The target is the bacterial coenzyme PQQ synthesis protein D (PqqD).

Target sequence: MRRKINKNDNLLELIPLKNEKFDWKINEEGLVQVIILRNSMLDRIVRVFFNTPKFMKIDLDKYGSFIWNCIDGTKNIEEIGQKFKEKFGEEVEPLYERLVTYINILRNNKFIKLVKESDIND

Starting nanobody, numbered sequentially along the chain: QVQLVESGGGSVQAGGSLRLSCAASGSISSLKYMGWFRQAPGKEREGVAALYTGGFLTYYANSVKGRFTVSLDNAKNTVYLQMNSLKPEDTALYYCAASDKNAGLPFSPDDFDYWGQGTQVTVSA

The two are predicted to dock like this:
Amino acid sequence: MRRKINKNDNLLELIPLKNEKFDWKINEEGLVQVIILRNSMLDRIVRVFFNTPKFMKIDLDKYGSFIWNCIDGTKNIEEIGQKFKEKFGEEVEPLYERLVTYINILRNNKFIKLVKESDIND
Amino acid sequence: QVQLVESGGGSVQAGGSLRLSCAASGSISSLKYMGWFRQAPGKEREGVAALYTGGFLTYYANSVKGRFTVSLDNAKNTVYLQMNSLKPEDTALYYCAASDKNAGLPFSPDDFDYWGQGTQVTVSA
Repeated sequence: MRRKINKNDNLLELIPLKNEKFDWKINEEGLVQVIILRNSMLDRIVRVFFNTPKFMKIDLDKYGSFIWNCIDGTKNIEEIGQKFKEKFGEEVEPLYERLVTYINILRNNKFIKLVKESDIND
Repeated sequence: QVQLVESGGGSVQAGGSLRLSCAASGSISSLKYMGWFRQAPGKEREGVAALYTGGFLTYYANSVKGRFTVSLDNAKNTVYLQMNSLKPEDTALYYCAASDKNAGLPFSPDDFDYWGQGTQVTVSA
């Protein structure tokens, strides 16, 4: 039986997975920097003719870094939210609205993908 | 409608610092990204730094590596660009920009909907 995410699935039950094509590093304070290599065929053509830079760097703050570090393929978004609340308390409210928005930013930029627990077949 | 008003431009010697401000007003509750572009004479407008208005992330052009910092004061609806260790090649007209899209992390001007008038930054050798 084929399984897929449909419009009625609860987003909080989905499990985020990092996209392995993006490099990232952590400083002494636990803050994450994601490194984007723009290297599509079009990007390479533009660089040759227009000499544009091929790298971007994205700095995550303490909240974004904490959530990024929770994305390890073992937790759904609800569980990540619980850990986020445990770590930071009231300062992160409204918790799930902010978390879901951030997760969607990561997904829309292809830094992560969302999968159902049933699709974790490894 | 969103209005963006820049301030803080000026002239400085190489190695100096400037802080740009951009106050946003109007229908600002839908804004997702705010940031800074620049345009030097004879060049295309290029992305410098931007942030998601809900926090979590900021991003920078490689050319400003650790020298520039973008930040947002939500209470004042004002985005800042702290520019340190300025170089003559940083000389440009700097624009504040904003987007209400959830699209990718863009450095293209076409991805931003709202623009300020620009503030000149001149860095002498």

All structures and effects on binding here come from computer predictions, and none has been measured.

## Variant 1: position 57

Problem: Would you keep or drop a change of leucine 57 to phenylalanine in the binder's CDR2?

Solution: It makes little difference to predicted binding, so the starting design remains the parent sequence. Leu57 only grazes the target, whereas the larger ring packs against target Ile58, Leu60, Tyr102 and Ile105. An aromatic group suits this hydrophobic patch, and the contacts do not explain why it brings no gain.

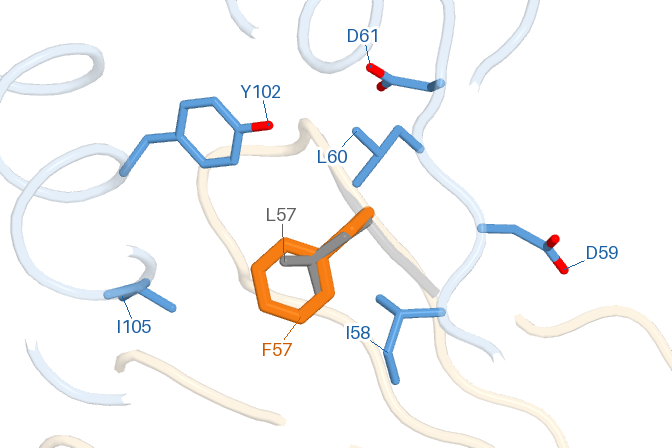
Leucine 57 (old side chain, gray) to phenylalanine (new, orange), with target Ile58, Leu60, Tyr102 and Ile105 in blue. In every panel, a dashed line is a polar contact in that particular model; the text counts only contacts that most of the models share.

## Variant 2: positions 55 and 57

Problem: Is changing glycine 55 to serine and leucine 57 to histidine, both in CDR2, good or bad news?

Solution: Bad news: predicted binding suffers greatly, and the pair is dropped. Gly55 sits lightly against target Asp61 and Leu57 borders the hydrophobic patch, but the variant cannot be placed reliably. Serine may restrict the loop, or histidine may be too polar; their effects cannot be separated.

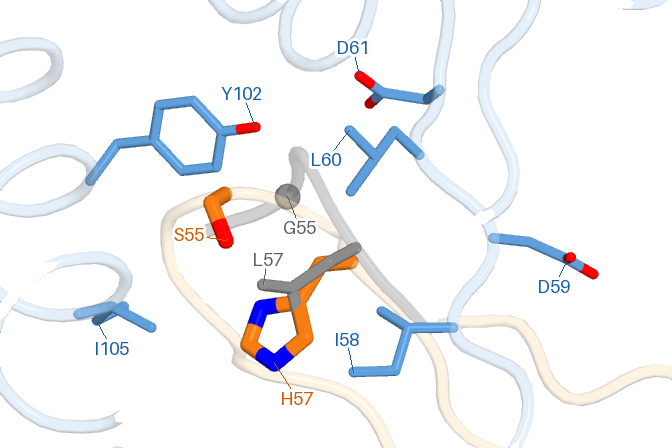
Glycine 55 to serine and leucine 57 to histidine, overlaid on the earlier pose near target Ile58, Leu60 and Asp61.

## Variant 3: positions 57 and 59

Problem: Should we welcome or worry about changing leucine 57 to tyrosine and tyrosine 59 to phenylalanine in CDR2?

Solution: Worry, since binding is predicted to worsen; neither change is kept. In the parent, both positions lie by target Ile58, which Tyr59 packs against. The variant has no dependable pose. Adding a hydroxyl to the hydrophobic patch at 57 could be costly, as could removing one at 59.

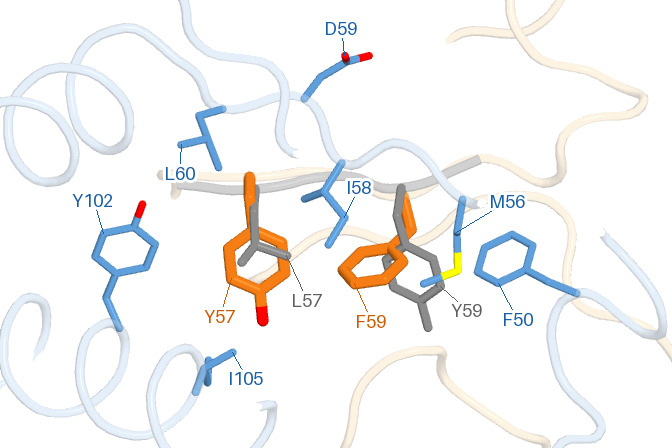
Leucine 57 to tyrosine and tyrosine 59 to phenylalanine, with target Met56, Ile58, Leu60 and Tyr102.

## Variant 4: position 52

Problem: Where does changing tyrosine 52 to arginine in CDR2 land relative to the parent sequence?

Solution: Far below it in predicted binding, so tyrosine stays. Tyr52 rests on Thr101 and Ile105 in a target helix, while with arginine the binding arrangement becomes uncertain. A flexible, charged chain is probably a poor substitute for a flat ring on this largely nonpolar surface.

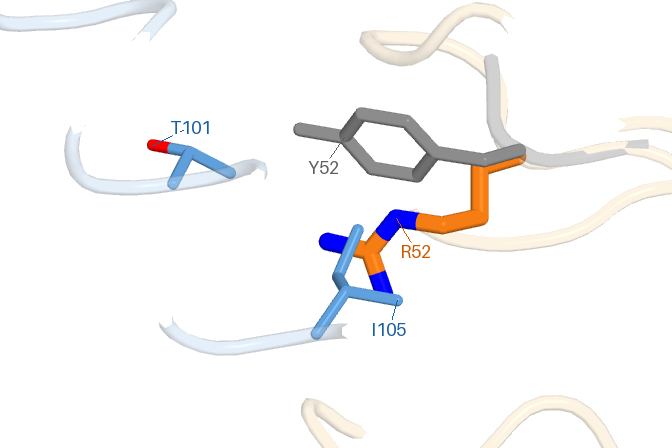
Tyrosine 52 to arginine, overlaid on the earlier pose beside target Thr101 and Ile105.

## Variant 5: position 105

Problem: Does changing the binder's leucine 105 to isoleucine in CDR3 count as a gain of binding?

Solution: Yes, it is a predicted gain, and this variant becomes the parent sequence. Both side chains pack on target Asn109 and Phe111, with a backbone hydrogen bond to Asn109, but isoleucine gives up leucine's contact with target Ile58. The contacts alone do not explain the gain; branching nearer the backbone may steady the loop.

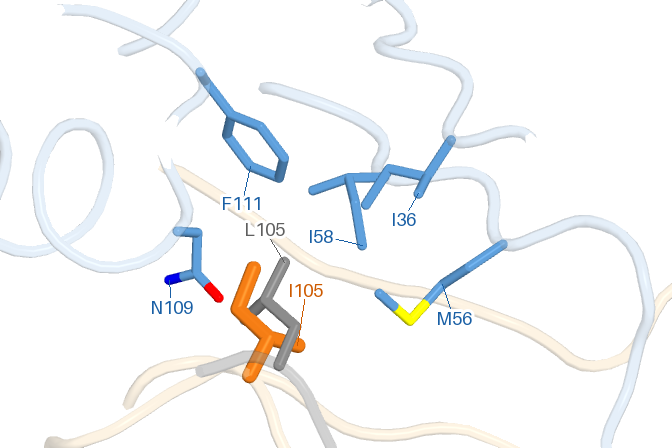
Binder leucine 105 to isoleucine, with target Ile58, Asn109 and Phe111.

## Variant 6: position 33

Problem: Would you keep or drop a change of tyrosine 33 to aspartate in CDR1?

Solution: Drop it; predicted binding falls sharply. Tyr33 only brushes target Ile105, yet the aspartate variant has no convincing pose. So light a contact hardly accounts for the loss, which suggests that the ring may support the binder's own loops.

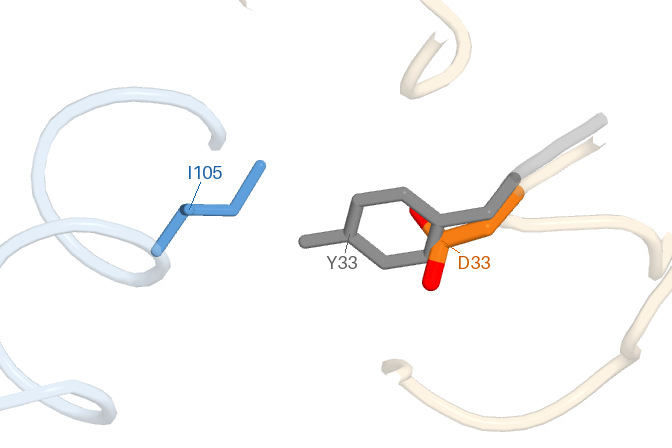
Tyrosine 33 to aspartate, overlaid on the earlier pose near target Ile105.

## Variant 7: position 56

Problem: Is changing phenylalanine 56 to arginine in CDR2 good or bad news?

Solution: Bad news: binding is expected to be much weaker, and the change is discarded. Phe56 nestles among target Tyr63, Gly64, Ile67, Phe84, Arg98 and Tyr102, while its backbone hydrogen-bonds to Asp61. With arginine, no trustworthy pose emerges. It would presumably bury a positive charge in a mostly hydrophobic pocket, next to the target's own Arg98.

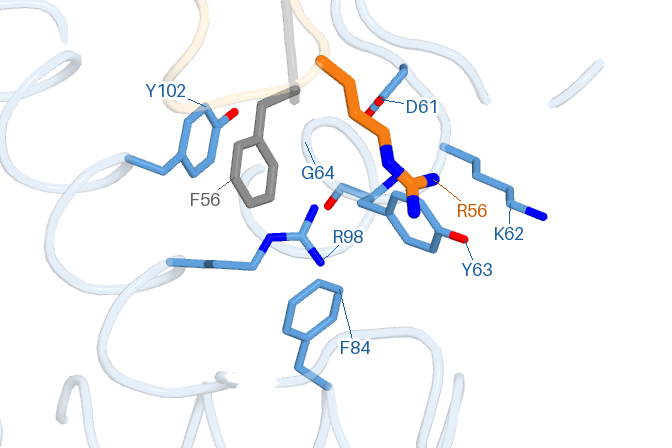
Phenylalanine 56 to arginine, overlaid on the earlier pose among target Asp61, Tyr63, Phe84, Arg98 and Tyr102.

## Variant 8: position 54

Problem: Should we welcome or worry about changing glycine 54 to threonine in CDR2?

Solution: Worry: the prediction is far worse, so glycine stays. Gly54 lies just against target Arg98, and the threonine variant cannot be positioned with confidence. Glycine allows backbone angles that a branched residue resists, so threonine may distort the loop carrying binder Phe56.

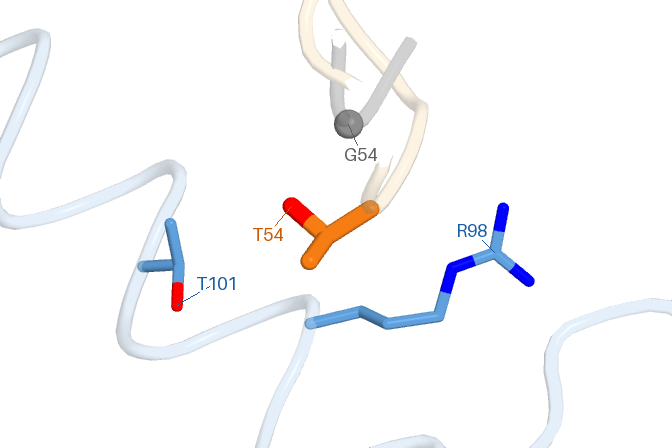
Glycine 54 to threonine, with target Arg98 and Thr101.

## Variant 9: positions 103 and 104

Problem: Where does changing alanine 103 to serine and glycine 104 to arginine in CDR3 land relative to the parent sequence?

Solution: Above it in predicted binding, and both changes carry forward. Ala103 only skims target Asn108, whereas Ser103 makes a backbone hydrogen bond with it. Arg104 lightly touches target Asn108 and Asn109, much as glycine touched Asn109, and binder Phe107 leaves target Met56. Polar residues plausibly suit these asparagines, but neither change can be credited alone.

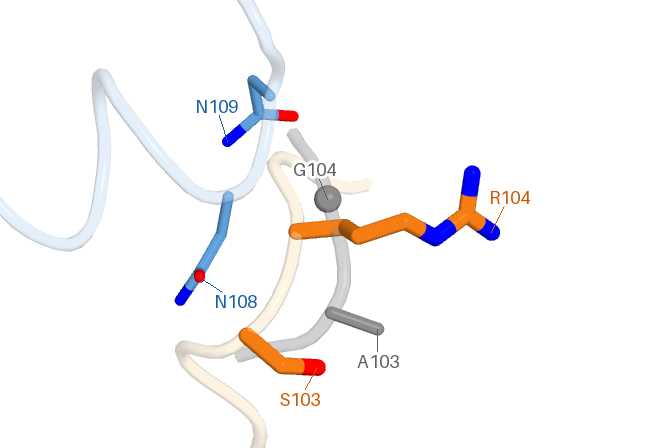
Alanine 103 to serine and glycine 104 to arginine, with target Asn108 and Asn109.

## Variant 10: position 57

Problem: In the current parent sequence, does changing leucine 57 to phenylalanine in CDR2 count as a gain of binding?

Solution: Yes, a large predicted gain, making this the new parent. Leu57 now packs only on target Ile58, while Phe57 also reaches Leu60, Tyr102 and Ile105. Binder framework residue Glu46 also meets target Lys54. The ring had the same partners in variant 1 without benefit, so its value seems to depend on the intervening CDR3 changes. A neutral change can be worth retesting once the sequence around it has changed.

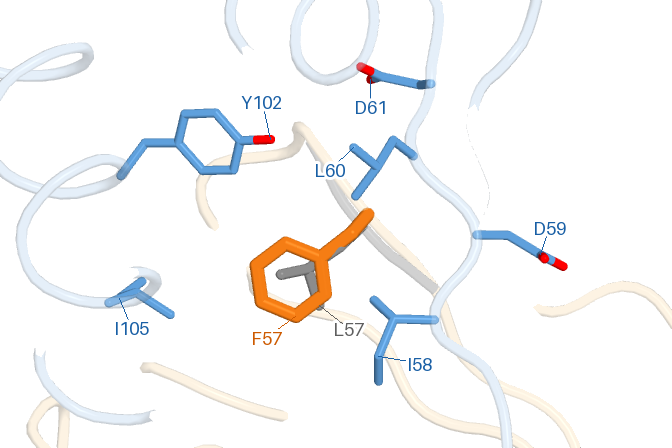
Leucine 57 to phenylalanine, with target Ile58, Leu60, Tyr102 and Ile105.

## Variant 11: position 33

Problem: Would you keep or drop a change of tyrosine 33 to leucine in CDR1?

Solution: Drop it; modelled binding suffers badly. Leucine loses tyrosine's light touch on target Ile105, and other contacts shift. The binder's CDR3 gains packing on target Met56 and Ile58 but loses its contact with target Ile105 and its hydrogen bond to Asn108, while binder Glu46 leaves target Lys54. Since aspartate also fares poorly here, the ring itself probably helps organize the binding surface.

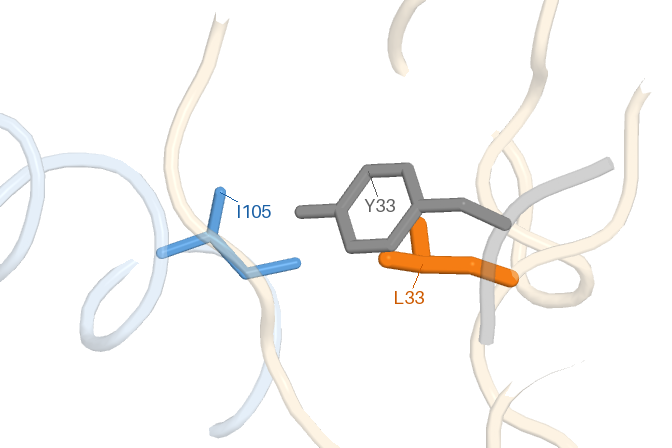
Tyrosine 33 to leucine, near target Ile105.

## Variant 12: positions 58 and 107

Problem: Is changing threonine 58 to aspartate in CDR2 and phenylalanine 107 to tyrosine in CDR3 good or bad news?

Solution: Neither: predicted binding is about the same, and the parent stands. Asp58 preserves threonine's backbone pairing with target Asp59 but brings like charges together. Tyr107 retains packing on target Ile36 and Phe55 and adds Ile58, which binder Ile105 also reaches. Binder Ser103 loses its bond to target Asn108. Gains and losses may cancel.

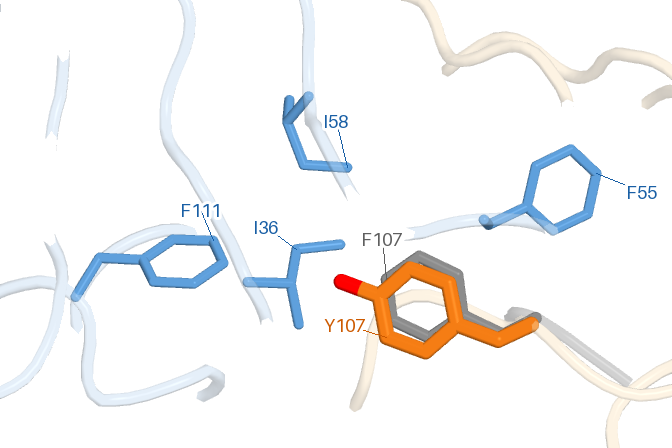
Phenylalanine 107 to tyrosine, with target Ile36, Phe55, Ile58 and Phe111.

## Variant 13: position 59

Problem: Should we welcome or worry about changing tyrosine 59 to arginine in CDR2?

Solution: Worry: binding is predicted to drop steeply, so tyrosine is retained. Tyr59 packs on target Phe55 and Ile58; arginine keeps Ile58 but trades Phe55 for Met56. Binder Glu46 loses target Lys54, although binder Ile105 gains target Ile58 and Phe111. A charged chain probably covers this nonpolar surface less well than tyrosine does.

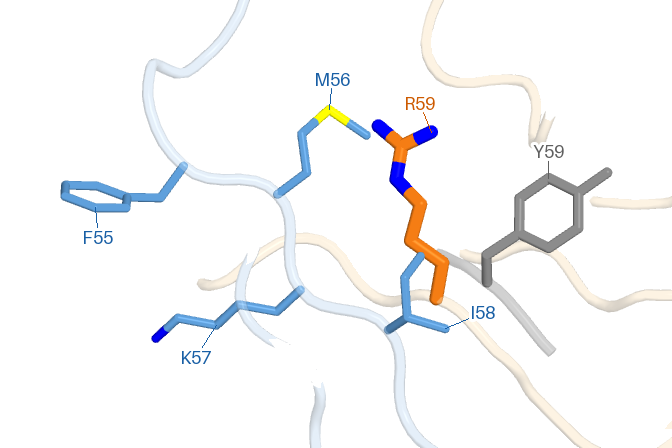
Tyrosine 59 to arginine, with target Phe55, Met56 and Ile58.

## Variant 14: position 55

Problem: Where does changing glycine 55 to lysine in CDR2 land relative to the parent sequence?

Solution: Below it in the prediction, so it is set aside. Like glycine, lysine only grazes target Asp61, forming no salt bridge, and it also approaches the positive Arg98. Binder Ile105 gains target Phe111, while binder Glu46 loses target Lys54. The loop may prefer glycine's flexibility, which would also fit variant 2.

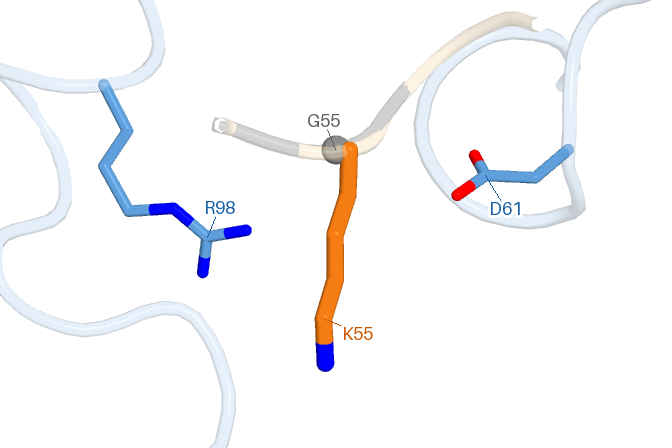
Glycine 55 to lysine, with target Asp61 and Arg98.

## Variant 15: position 107

Problem: Does changing phenylalanine 107 to leucine in CDR3 count as a gain of binding?

Solution: No, it is predicted to be neutral, and the parent is unchanged. Leucine packs on target Ile36 and Phe55 just as phenylalanine does, and binder Ile105 picks up target Ile58. This site appears to accept a sizeable hydrophobic group with or without a ring.

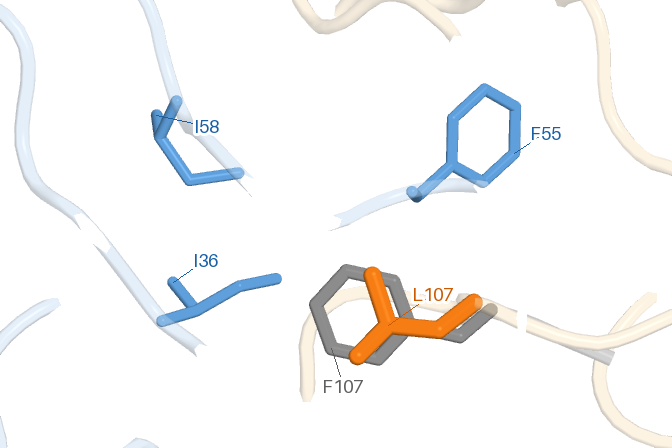
Phenylalanine 107 to leucine, with target Ile36, Phe55 and Ile58.

## What the predictions favor

The best design is variant 10, which carries leucine 57 to phenylalanine, alanine 103 to serine, glycine 104 to arginine and leucine 105 to isoleucine. Its interface is confidently modelled, and it is predicted to bind far better than the starting nanobody.

Final sequence: QVQLVESGGGSVQAGGSLRLSCAASGSISSLKYMGWFRQAPGKEREGVAALYTGGFFTYYANSVKGRFTVSLDNAKNTVYLQMNSLKPEDTALYYCAASDKNSRIPFSPDDFDYWGQGTQVTVSA

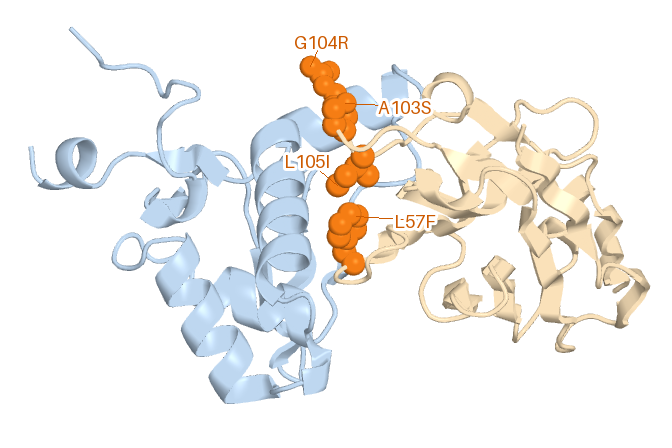
The final complex, with the target in pale blue, the binder in pale orange and side chains that differ from the start as orange spheres.

The predictions favor an aromatic CDR2. Binder Phe56 fills the pocket around target Tyr63, Phe84 and Tyr102, and Phe57, given the revised CDR3, covers target Ile58, Leu60, Tyr102 and Ile105. Binder Tyr52 rests on target Ile105, and Tyr59 on target Phe55 and Ile58. The backbones of binder Phe56, Thr58 and Asn62 pair with those of target Asp61, Asp59 and Lys54, and binder Glu46 forms a salt bridge with that lysine.

In CDR3, they favor Ser103 and Arg104 together beside target Asn108, isoleucine at 105 against target Asn109, and a hydrophobic side chain at 107 against target Ile36 and Phe55.

The changes they disfavor are arginine in place of the binder's rings at 52, 56 or 59, and replacement of Gly54, Gly55 or Tyr33. Those last residues have little contact with the target, but they probably shape the loops that carry the interface.